Researcher: How does an antibody grip a surface where arginines and lysines mingle with acidic side chains and exposed loop backbone? That is the problem posed by this KTSC domain-containing protein from Betaproteobacteria.

Target sequence: MRAHIPGIAIALTVGITGAAQAETVNVKYRGVLDLAPFQCESINRSSLVTRVCYDRKEQYMVIGLQGTYYHYCEIDAGTVSALRGAESMGRFYNSNIKGRFDCRTNRVPTYT

Starting Fv: VH: QVQLVESGGGVVQPGRSLRLSCAASGFTFSDYDMHWVRQTTGKGLEWVAIITDDGDLQYYADSVKGRLTISRDNSKNTLYLQMNSLRVEDTALYYCARTDIKGHGPPHLFDIWGQGTMVTVSS VL: DIQMTQSPSTLSASVGDRVTITCRASQSIGSFLAWYQQKPGKAPNLLIYKASTLQSGVPSRFSGSGSGTEFTLTISSLQPDDFATYYCQQIRKRATFGQGTRVEIK

Modelled complex:
């Protein structure tokens, strides 16, 4: 599966344990993003999708694709739920999300 | 030094075509989303199109969809705008512009602009 | 689309004056606003992004403020190099620009 963004090195937030500290990730085309507003789910059943984080209030999804984080804007909760329930999350992403909900043309959240 | 240089503008009749080019130098062209933005005295600045750093995705203003096509050749550090079925209202100074895609700024923040190439569509 | 309205359209001022230009968005854009300066025959130059952050190399006499729907560009002491046209642009989604404010010497 091909991600929207080239495979660039990812900043990892390793080694922060036991503290009440917000997790951050490096999002392609956005930079370092605080995951505090997001409800995140780690994905082990897909070769492409590794994590799905969603801010329902802002309709903003951050998705891990083979270790690189990408963002999607004005994405409805129904589409995110369908992604999470898809038989093939990778095919669902490429067919229904990639090239749609792009933050280059849709509203970005206030905290980006 | 970072530089963008447009070329290919000219005077054409309505319904005709032109191809604009933008030569990039002084930075790693393939790291950046690229845009075309146009300017007229009547409508001011108007965003036209964006192409992703790898060329995979393209987005257009509604006023140009189906007529203008953005493309890039990363091996030549060149951005293109193919302009078909030109209309009088497409008359403008056309700039190519760069947005920093390394996550340091908003997606439509234009930090580097070329000097523009003039397109005049008149019968 | 988010419409951007600038005022005034033209402003006459003397060197040393404090100059204020306003920009209004048709809907909230948070702090996602940029300001550009354009001199005759030249491309626009980025001055300010995210409403108030100065681009590298921009003199400190330039400042931006505002959030939501109303924004201001201020030049604290106008210099001869500052006679230009200024544009606001929302950067919350696909770009739209104000119609510009031309600053002239009185």
């Amino acid at each position: 599966m091909r991600a929207h963004i080239p495979g660039i090195a990812i900043a990892l937030t390793v080694g922060i344990t036991g503290a009440a500290q917000a997790e951050t990730v490096n999002v392609k085309y956005r930079g370092v993003l605080d995951l505090a507003p997001f409800q995140c789910e780690s994905i082990n059943r897909s070769s492409l999708v590794t994590r799905v984080c969603y801010d329902r209030k802002e309709q903003y999804m951050v998705i891990g694709l083979q270790g690189t984080y990408y963002h999607y804007c004005e994405i409805d909760a129904g589409t995110v739920s369908a992604l999470r329930g898809a038989e093939s999350m990778g095919r669902f992403y490429n067919s229904n999300i990639k090239g749609r909900f792009d933050c280059r043309t849709n509203r970005v959240p206030t905290y980006t | 030094q970072v530089q963008l240089v447009e070329s290919g503008g000219g005077v054409v009749q309505p319904g005709r075509s032109l191809r604009l080019s933008c030569a990039a130098s002084g930075f790693t062209f393939s790291d950046y989303d690229m845009h075309w933005v146009r300017q007229t005295t009547g409508k001011g600045l108007e965003w036209v199109a964006i192409i992703t750093d790898d060329g995979d995705l393209q987005y257009y203003a509604d006023s140009v969809k189906g007529r203008l096509t953005i493309s890039r050749d990363n091996s030549k550090n060149t951005l293109y705008l193919q302009m078909n079925s030109l209309r009088v209202e497409d008359t403008a100074l056309y700039y190519c512009a760069r947005t920093d895609i390394k996550g340091h700024g908003p997606p439509h923040l234009f930090d580097i602009w070329g000097q523009g190439t003039m397109v005049t569509v008149s019968s | 689309d988010i419409q951007m309205t600038q005022s005034p359209s033209t402003l006459s001022a003397s060197v040393g004056d404090r100059v204020t230009i306003t920009c209004r968005a048709s809907q909230s854009i948070g702090s996602f606003l940029a300001w550009y300066q354009q001199k005759p025959g030249k491309a626009p130059n980025l001055l300010i992004y995210k409403a108030s952050t100065l681009q590298s190399g921009v003199p400190s006499r330039f400042s931006g403020s505002g959030s939501g729907t109303e924004f201001t560009l201020t030049i604290s002491s106008l210099q001869p190099d500052d006679f230009a046209t200024y544009y606001c642009q929302q950067i919350r989604k696909r770009a739209t620009f104000g119609q510009g404010t031309r600053v002239e010497i009185k």

Modeller: Every structure and binding effect here comes from prediction, not laboratory measurement. Numbering is sequential along each chain, and binder residues carry VH or VL. Initially, VH surrounds target Arg104, while VL lies along the target's tail, from Arg107 to Thr112.

Researcher: The first trial combines VH D33S and T52Q. Asp33 forms a salt bridge with target Arg104, and Thr52 packs against the same arginine. How does predicted affinity change?

Modeller: It falls sharply, and the variant has no reliable bound arrangement. Serine cannot balance the arginine's charge, and glutamine may crowd it, but either edit could be responsible. The starting design remains the running best.

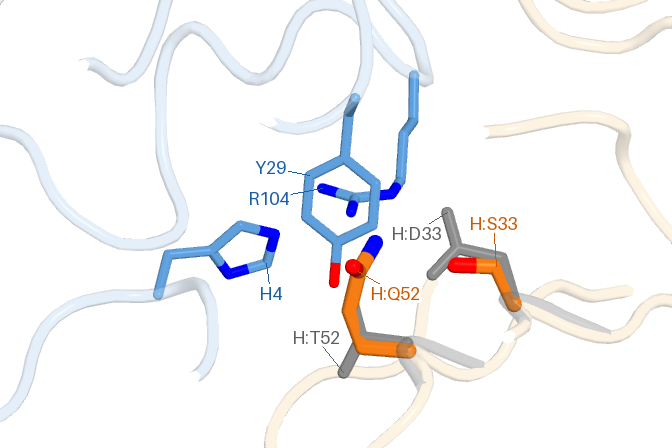
VH D33S and T52Q near target Tyr29 and Arg104, with the variant laid onto the earlier pose, old side chains gray, new ones orange and target residues blue. These views use one predicted model apiece and draw its polar contacts as dashes; only those that persist from model to model count as bonds in the text.

Researcher: VH Ile101 rests against target Tyr29. Hypothetically, would I101V make binding worse or better?

Modeller: Neither, by prediction. Valine, one carbon smaller, only grazes the ring, so that packing probably contributes little. Isoleucine stays.

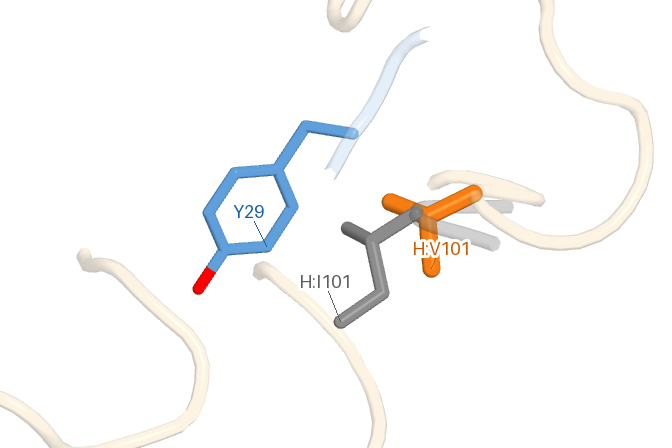
VH I101V beside target Tyr29.

Researcher: VL Arg92 packs against target Arg107 and Val108, despite the like charge of Arg107, and hydrogen-bonds to the Val108 backbone. VL Lys93 brushes target Glu74 and Thr105 through Arg107. After R92F and K93L, is binding more or less avid?

Modeller: Far less avid, the model suggests, with no convincing placement. Hydrophobic side chains remove the charge repulsion but cannot donate hydrogen bonds, which may matter more here. Both edits are dropped.

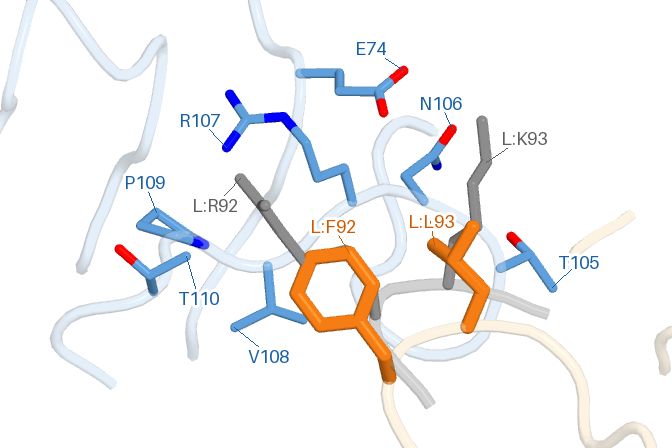
VL R92F and K93L by target Glu74, Arg107 and Val108.

Researcher: VL Lys50 hydrogen-bonds to the backbone of target Thr112. What does K50T do to predicted affinity?

Modeller: It holds steady. Threonine makes no lasting contact, while VH His104 gains packing on target Gly31 and VH His108 a bond to the target Cys103 backbone. The lysine's bond seems dispensable or compensated. The running best is unchanged.

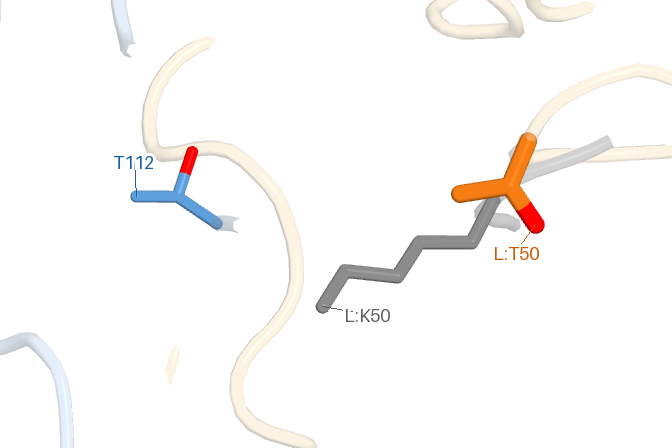
VL K50T near target Thr112.

Researcher: VH Thr52 packs against target Arg104. VH Tyr59 hydrogen-bonds to target Asp102 and lies against it and Thr105. Would T52S with Y59M be worse or better?

Modeller: Much worse in the prediction, which finds no trustworthy complex. Methionine lacks tyrosine's ring and hydroxyl, and serine lacks threonine's methyl. Either loss could loosen the hold on this loop, and neither edit is kept.

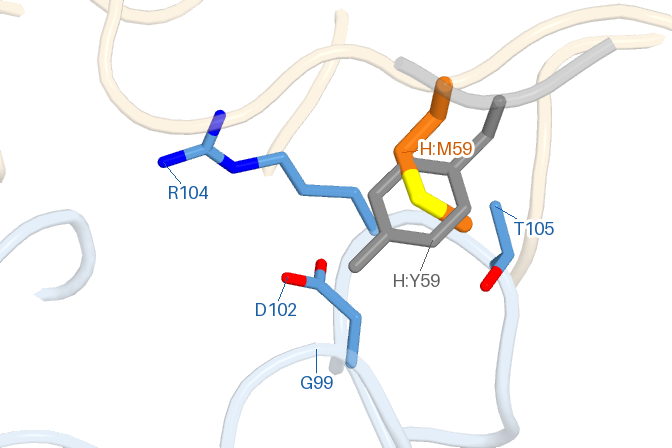
VH Y59M near target Asp102, Arg104 and Thr105.

Researcher: VH Asp33 pairs with target Arg104, and VL Phe32 covers target Val108, Thr110 and Thr112. How avid is binding after VH D33Q and VL F32L?

Modeller: Predicted avidity drops steeply, and the docking becomes uncertain. Glutamine, like serine, is uncharged, so the lost salt bridge is a suspect, though the smaller leucine could also contribute. The starting design stands.

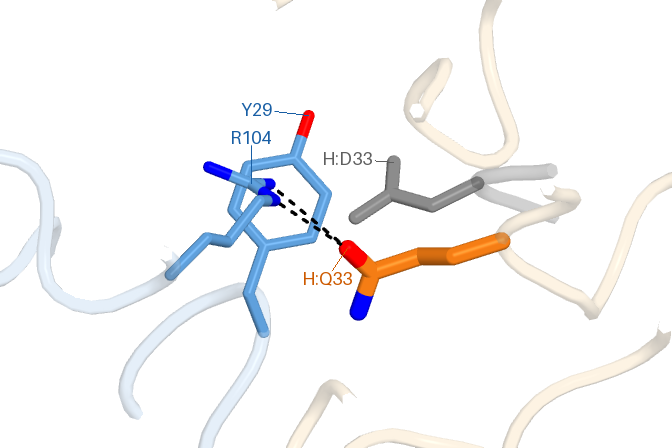
VH D33Q by target Tyr29 and Arg104.

Researcher: Consider VH P106R, VH H108G and VL I29M. His108 packs on target Arg104 and bonds to its backbone, while Pro106 and Ile29 make no stable contact. What happens to predicted affinity?

Modeller: It rises, making this the running best. VH Arg106 brushes target Cys103, Arg104 and Val108, VH Gly108 grazes Arg104, and VL Met29 stays clear.

The new interactions lie elsewhere. VH His104 packs on target Tyr29, the VH Gly105 backbone bonds to target His71, and VL Lys93 forms a salt bridge with target Glu74. VH Asp53 loses its grip on Tyr29, and VL Lys50 its bond to Thr112. Removing a proline and adding a glycine may let CDR-H3 settle differently, but no single edit can be credited.

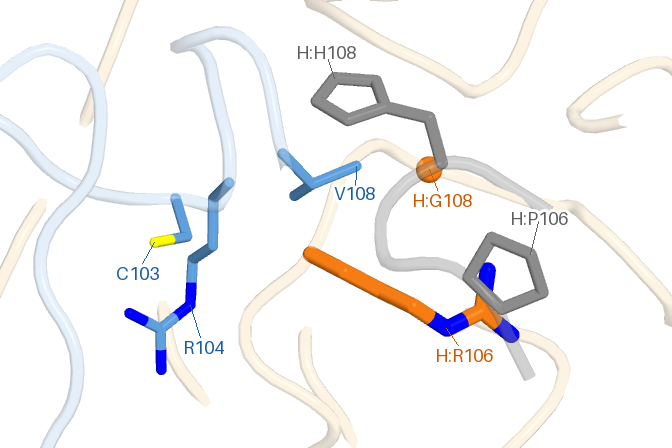
VH P106R and H108G near target Cys103, Arg104 and Val108, with the old binder laid onto the new pose.

Researcher: VH Pro107 now packs against target Val108. Would P107G help or hurt?

Modeller: Neither is expected. Glycine just skims target Arg104, while VH Asp53 regains its hold on target Tyr29 and VH Tyr59 packs on target Gly99. Those gains may offset the lost packing. Proline stays.

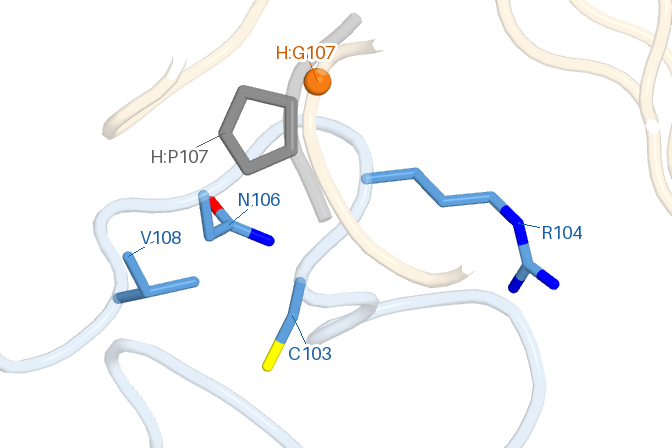
VH P107G near target Arg104 and Val108.

Researcher: VL Gly30 lightly touches target Thr110. VL Lys93 pairs with target Glu74 and packs on Asn106 and Arg107. After G30P and K93D, is binding more or less avid?

Modeller: Much less, as modelled. Proline packs on Thr110, but aspartate loses the salt bridge and only skims target Thr105 through Arg107. VH His104 also loses its packing on target Tyr29, and VL Arg94 its backbone bond to Thr105. An acid near Glu74 is plausibly repelled, though proline could also distort CDR-L1. Neither is kept.

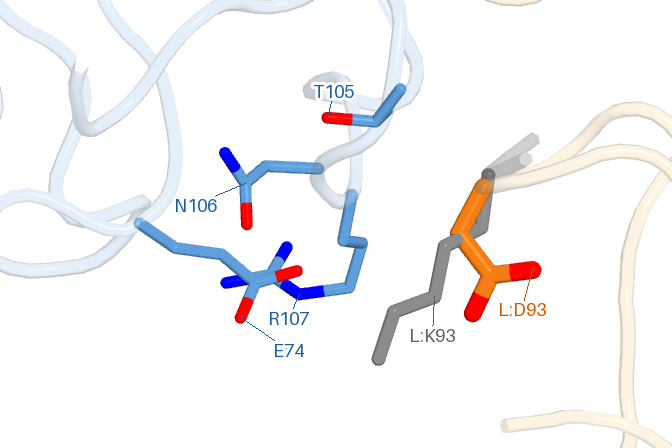
VL K93D by target Glu74, Asn106 and Arg107.

Researcher: VL Arg94 packs on target Thr105, and their backbones share a hydrogen bond. How does R94Q affect predicted affinity?

Modeller: It rises, and Gln94 joins the running best. Both interactions persist, so the contacts do not explain the gain. Shedding a positive charge near an arginine-rich loop may help.

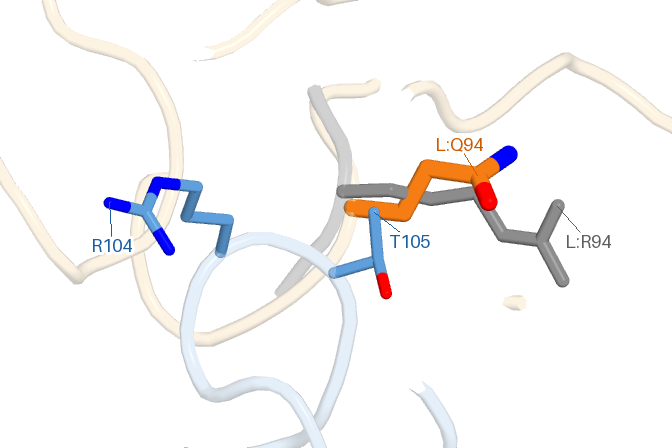
VL R94Q beside target Arg104 and Thr105.

Researcher: VH His104 lies on target Tyr29, and VL Phe32 on target Val108, Thr110 and Thr112. Would VH H104R with VL F32L be worse or better?

Modeller: Better, by prediction, and both carry forward. VH Arg104 still packs on Tyr29, possibly gaining a cation–π attraction, while leucine only brushes the tail. VH Asp33 adds packing on target Arg104, VH Arg106 packs on target Arg30, and VL Lys50 regains its bond to Thr112. VL Arg92 loses one bond to Val108, and VL Lys93 its packing on target Asn106.

The two edits' effects cannot be separated. Still, leucine is tolerated here, which casts more suspicion on VH D33Q in the earlier pairing.

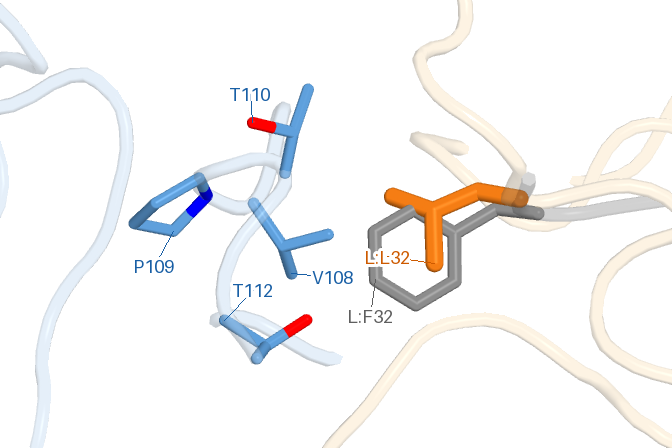
VL F32L along target Val108, Pro109, Thr110 and Thr112.

Researcher: The VH Gly105 backbone bonds to target Tyr29 and His71. VL Arg92 now pairs with target Glu58 and bonds to the Val108 backbone, VL Lys93 pairs with target Glu74, and both pack on Arg107. What of avidity after VH G105L, VL R92K and VL K93Y?

Modeller: It is predicted to be far lower, with no dependable binding geometry. Leucine may not fit where glycine approaches so closely, lysine offers fewer hydrogen bonds than arginine, and tyrosine cannot form a salt bridge. Any could be responsible, and all are discarded.

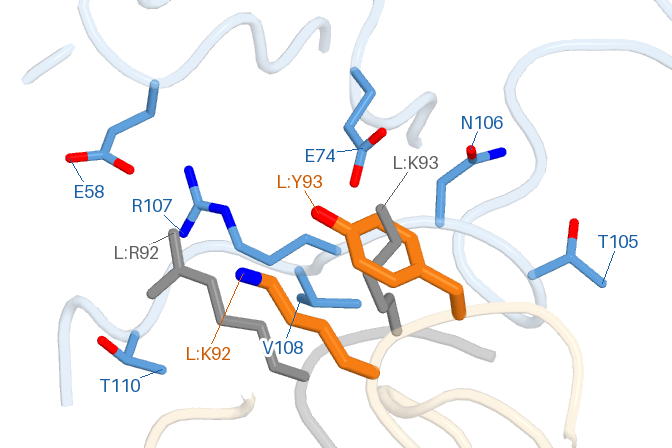
VL R92K and K93Y near target Glu58, Glu74, Arg107 and Val108.

Researcher: VH Leu57 packs against target Gly99. Does L57F change predicted affinity?

Modeller: It holds steady. The ring reaches target Lys98 as well as Gly99, but the wider contact apparently adds little by itself. The running best keeps leucine.

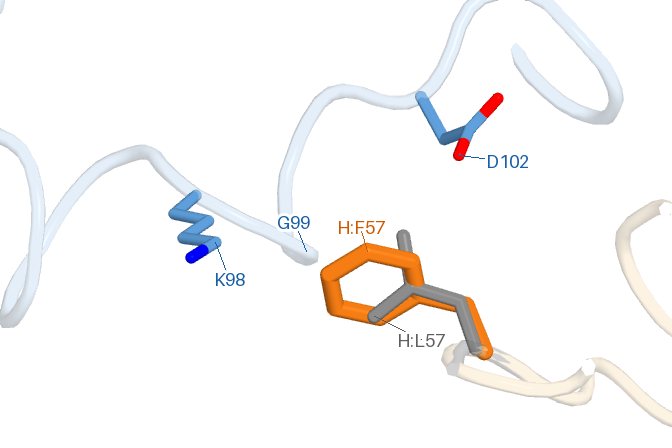
VH L57F by target Lys98, Gly99 and Asp102.

Researcher: VH Asp53 grazes target Tyr29, and VH Gly108 grazes target Arg104. Would D53E with G108T be worse or better?

Modeller: The prediction is much worse. Glutamate only brushes those two target residues, and threonine makes no persistent contact. VH Asp33 loses its packing on Arg104, and VH Arg106 its packing and backbone bond at target Arg30, although VL Arg92 gains contacts with target Val108 and Thr110. Branched threonine may reshape CDR-H3, or the longer acid may disturb the arginine's surroundings. Both are dropped.

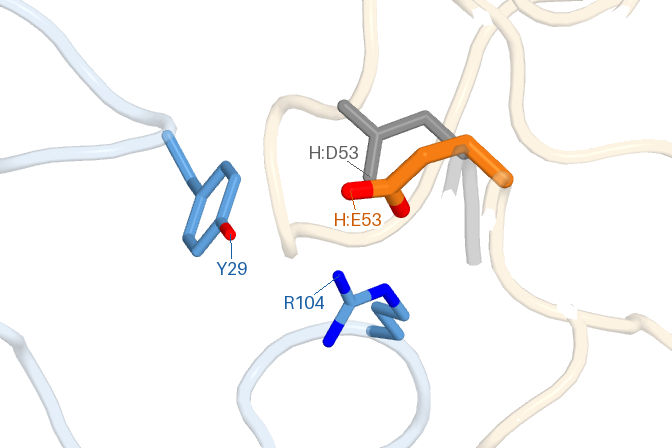
VH D53E near target Tyr29 and Arg104.

Researcher: VH Asp56 forms a salt bridge with target Lys98, and VH Leu57 lies on target Gly99. After D56E and L57F, is binding more or less avid?

Modeller: More avid, the model suggests, and both are kept. Glutamate preserves the salt bridge, and phenylalanine covers Lys98 and Gly99. Since L57F alone makes little difference, the gain probably comes from glutamate, alone or together with the ring. Its extra reach may suit the lysine.

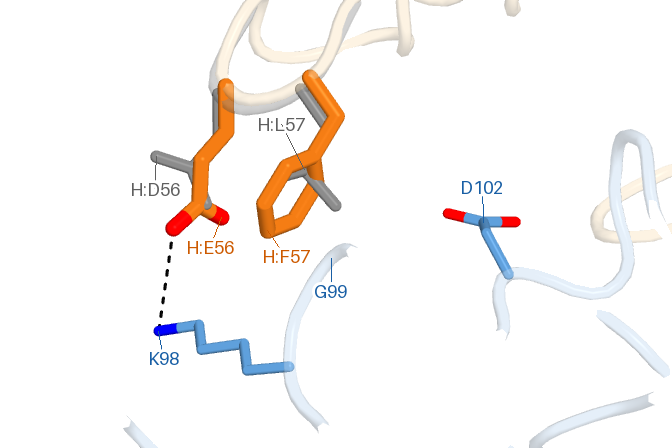
VH D56E and L57F by target Lys98, Gly99 and Asp102.

Researcher: Which design is best overall?

Modeller: That last one, carrying VH D56E, L57F, H104R, P106R and H108G, and VL I29M, F32L and R94Q. Its interface is confidently modelled, and it is predicted to bind far better than the start.

Final Fv: VH: QVQLVESGGGVVQPGRSLRLSCAASGFTFSDYDMHWVRQTTGKGLEWVAIITDDGEFQYYADSVKGRLTISRDNSKNTLYLQMNSLRVEDTALYYCARTDIKGRGRPGLFDIWGQGTMVTVSS VL: DIQMTQSPSTLSASVGDRVTITCRASQSMGSLLAWYQQKPGKAPNLLIYKASTLQSGVPSRFSGSGSGTEFTLTISSLQPDDFATYYCQQIRKQATFGQGTRVEIK

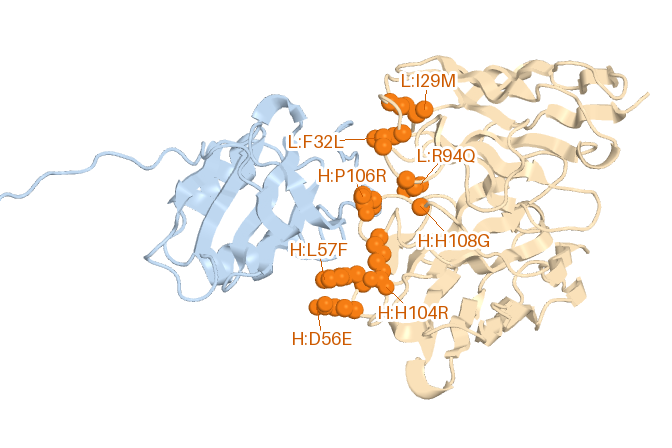
The whole final complex, with the target pale blue, the binder pale orange and side chains that differ from the start as orange spheres.

Researcher: What does this target want from a binder?

Modeller: The predictions favor pairing its charges locally. Target Arg104 meets an acid at VH 33, with VH Ile50 and Thr52 packed alongside. Target Lys98 takes glutamate at VH 56 beside phenylalanine at 57, and target Asp102 takes the hydroxyl of VH Tyr59. Target Glu58 and Glu74 meet VL Arg92 and Lys93, while neutral glutamine is preferred at VL 94, against target Thr105.

In CDR-H3, they favor arginines at VH 104 and 106, against target Tyr29 and Arg30, with glycines at VH 105 and 108. VH 101, VH 107 and VL 50 tolerate the smaller residues tried.

They argue against neutralizing VH Asp33, replacing VH Thr52 or Tyr59, stripping the positive charges from VL 92 and 93, or enlarging those glycines. Each of these warnings rests on combined edits, so the blame on any one position remains an inference.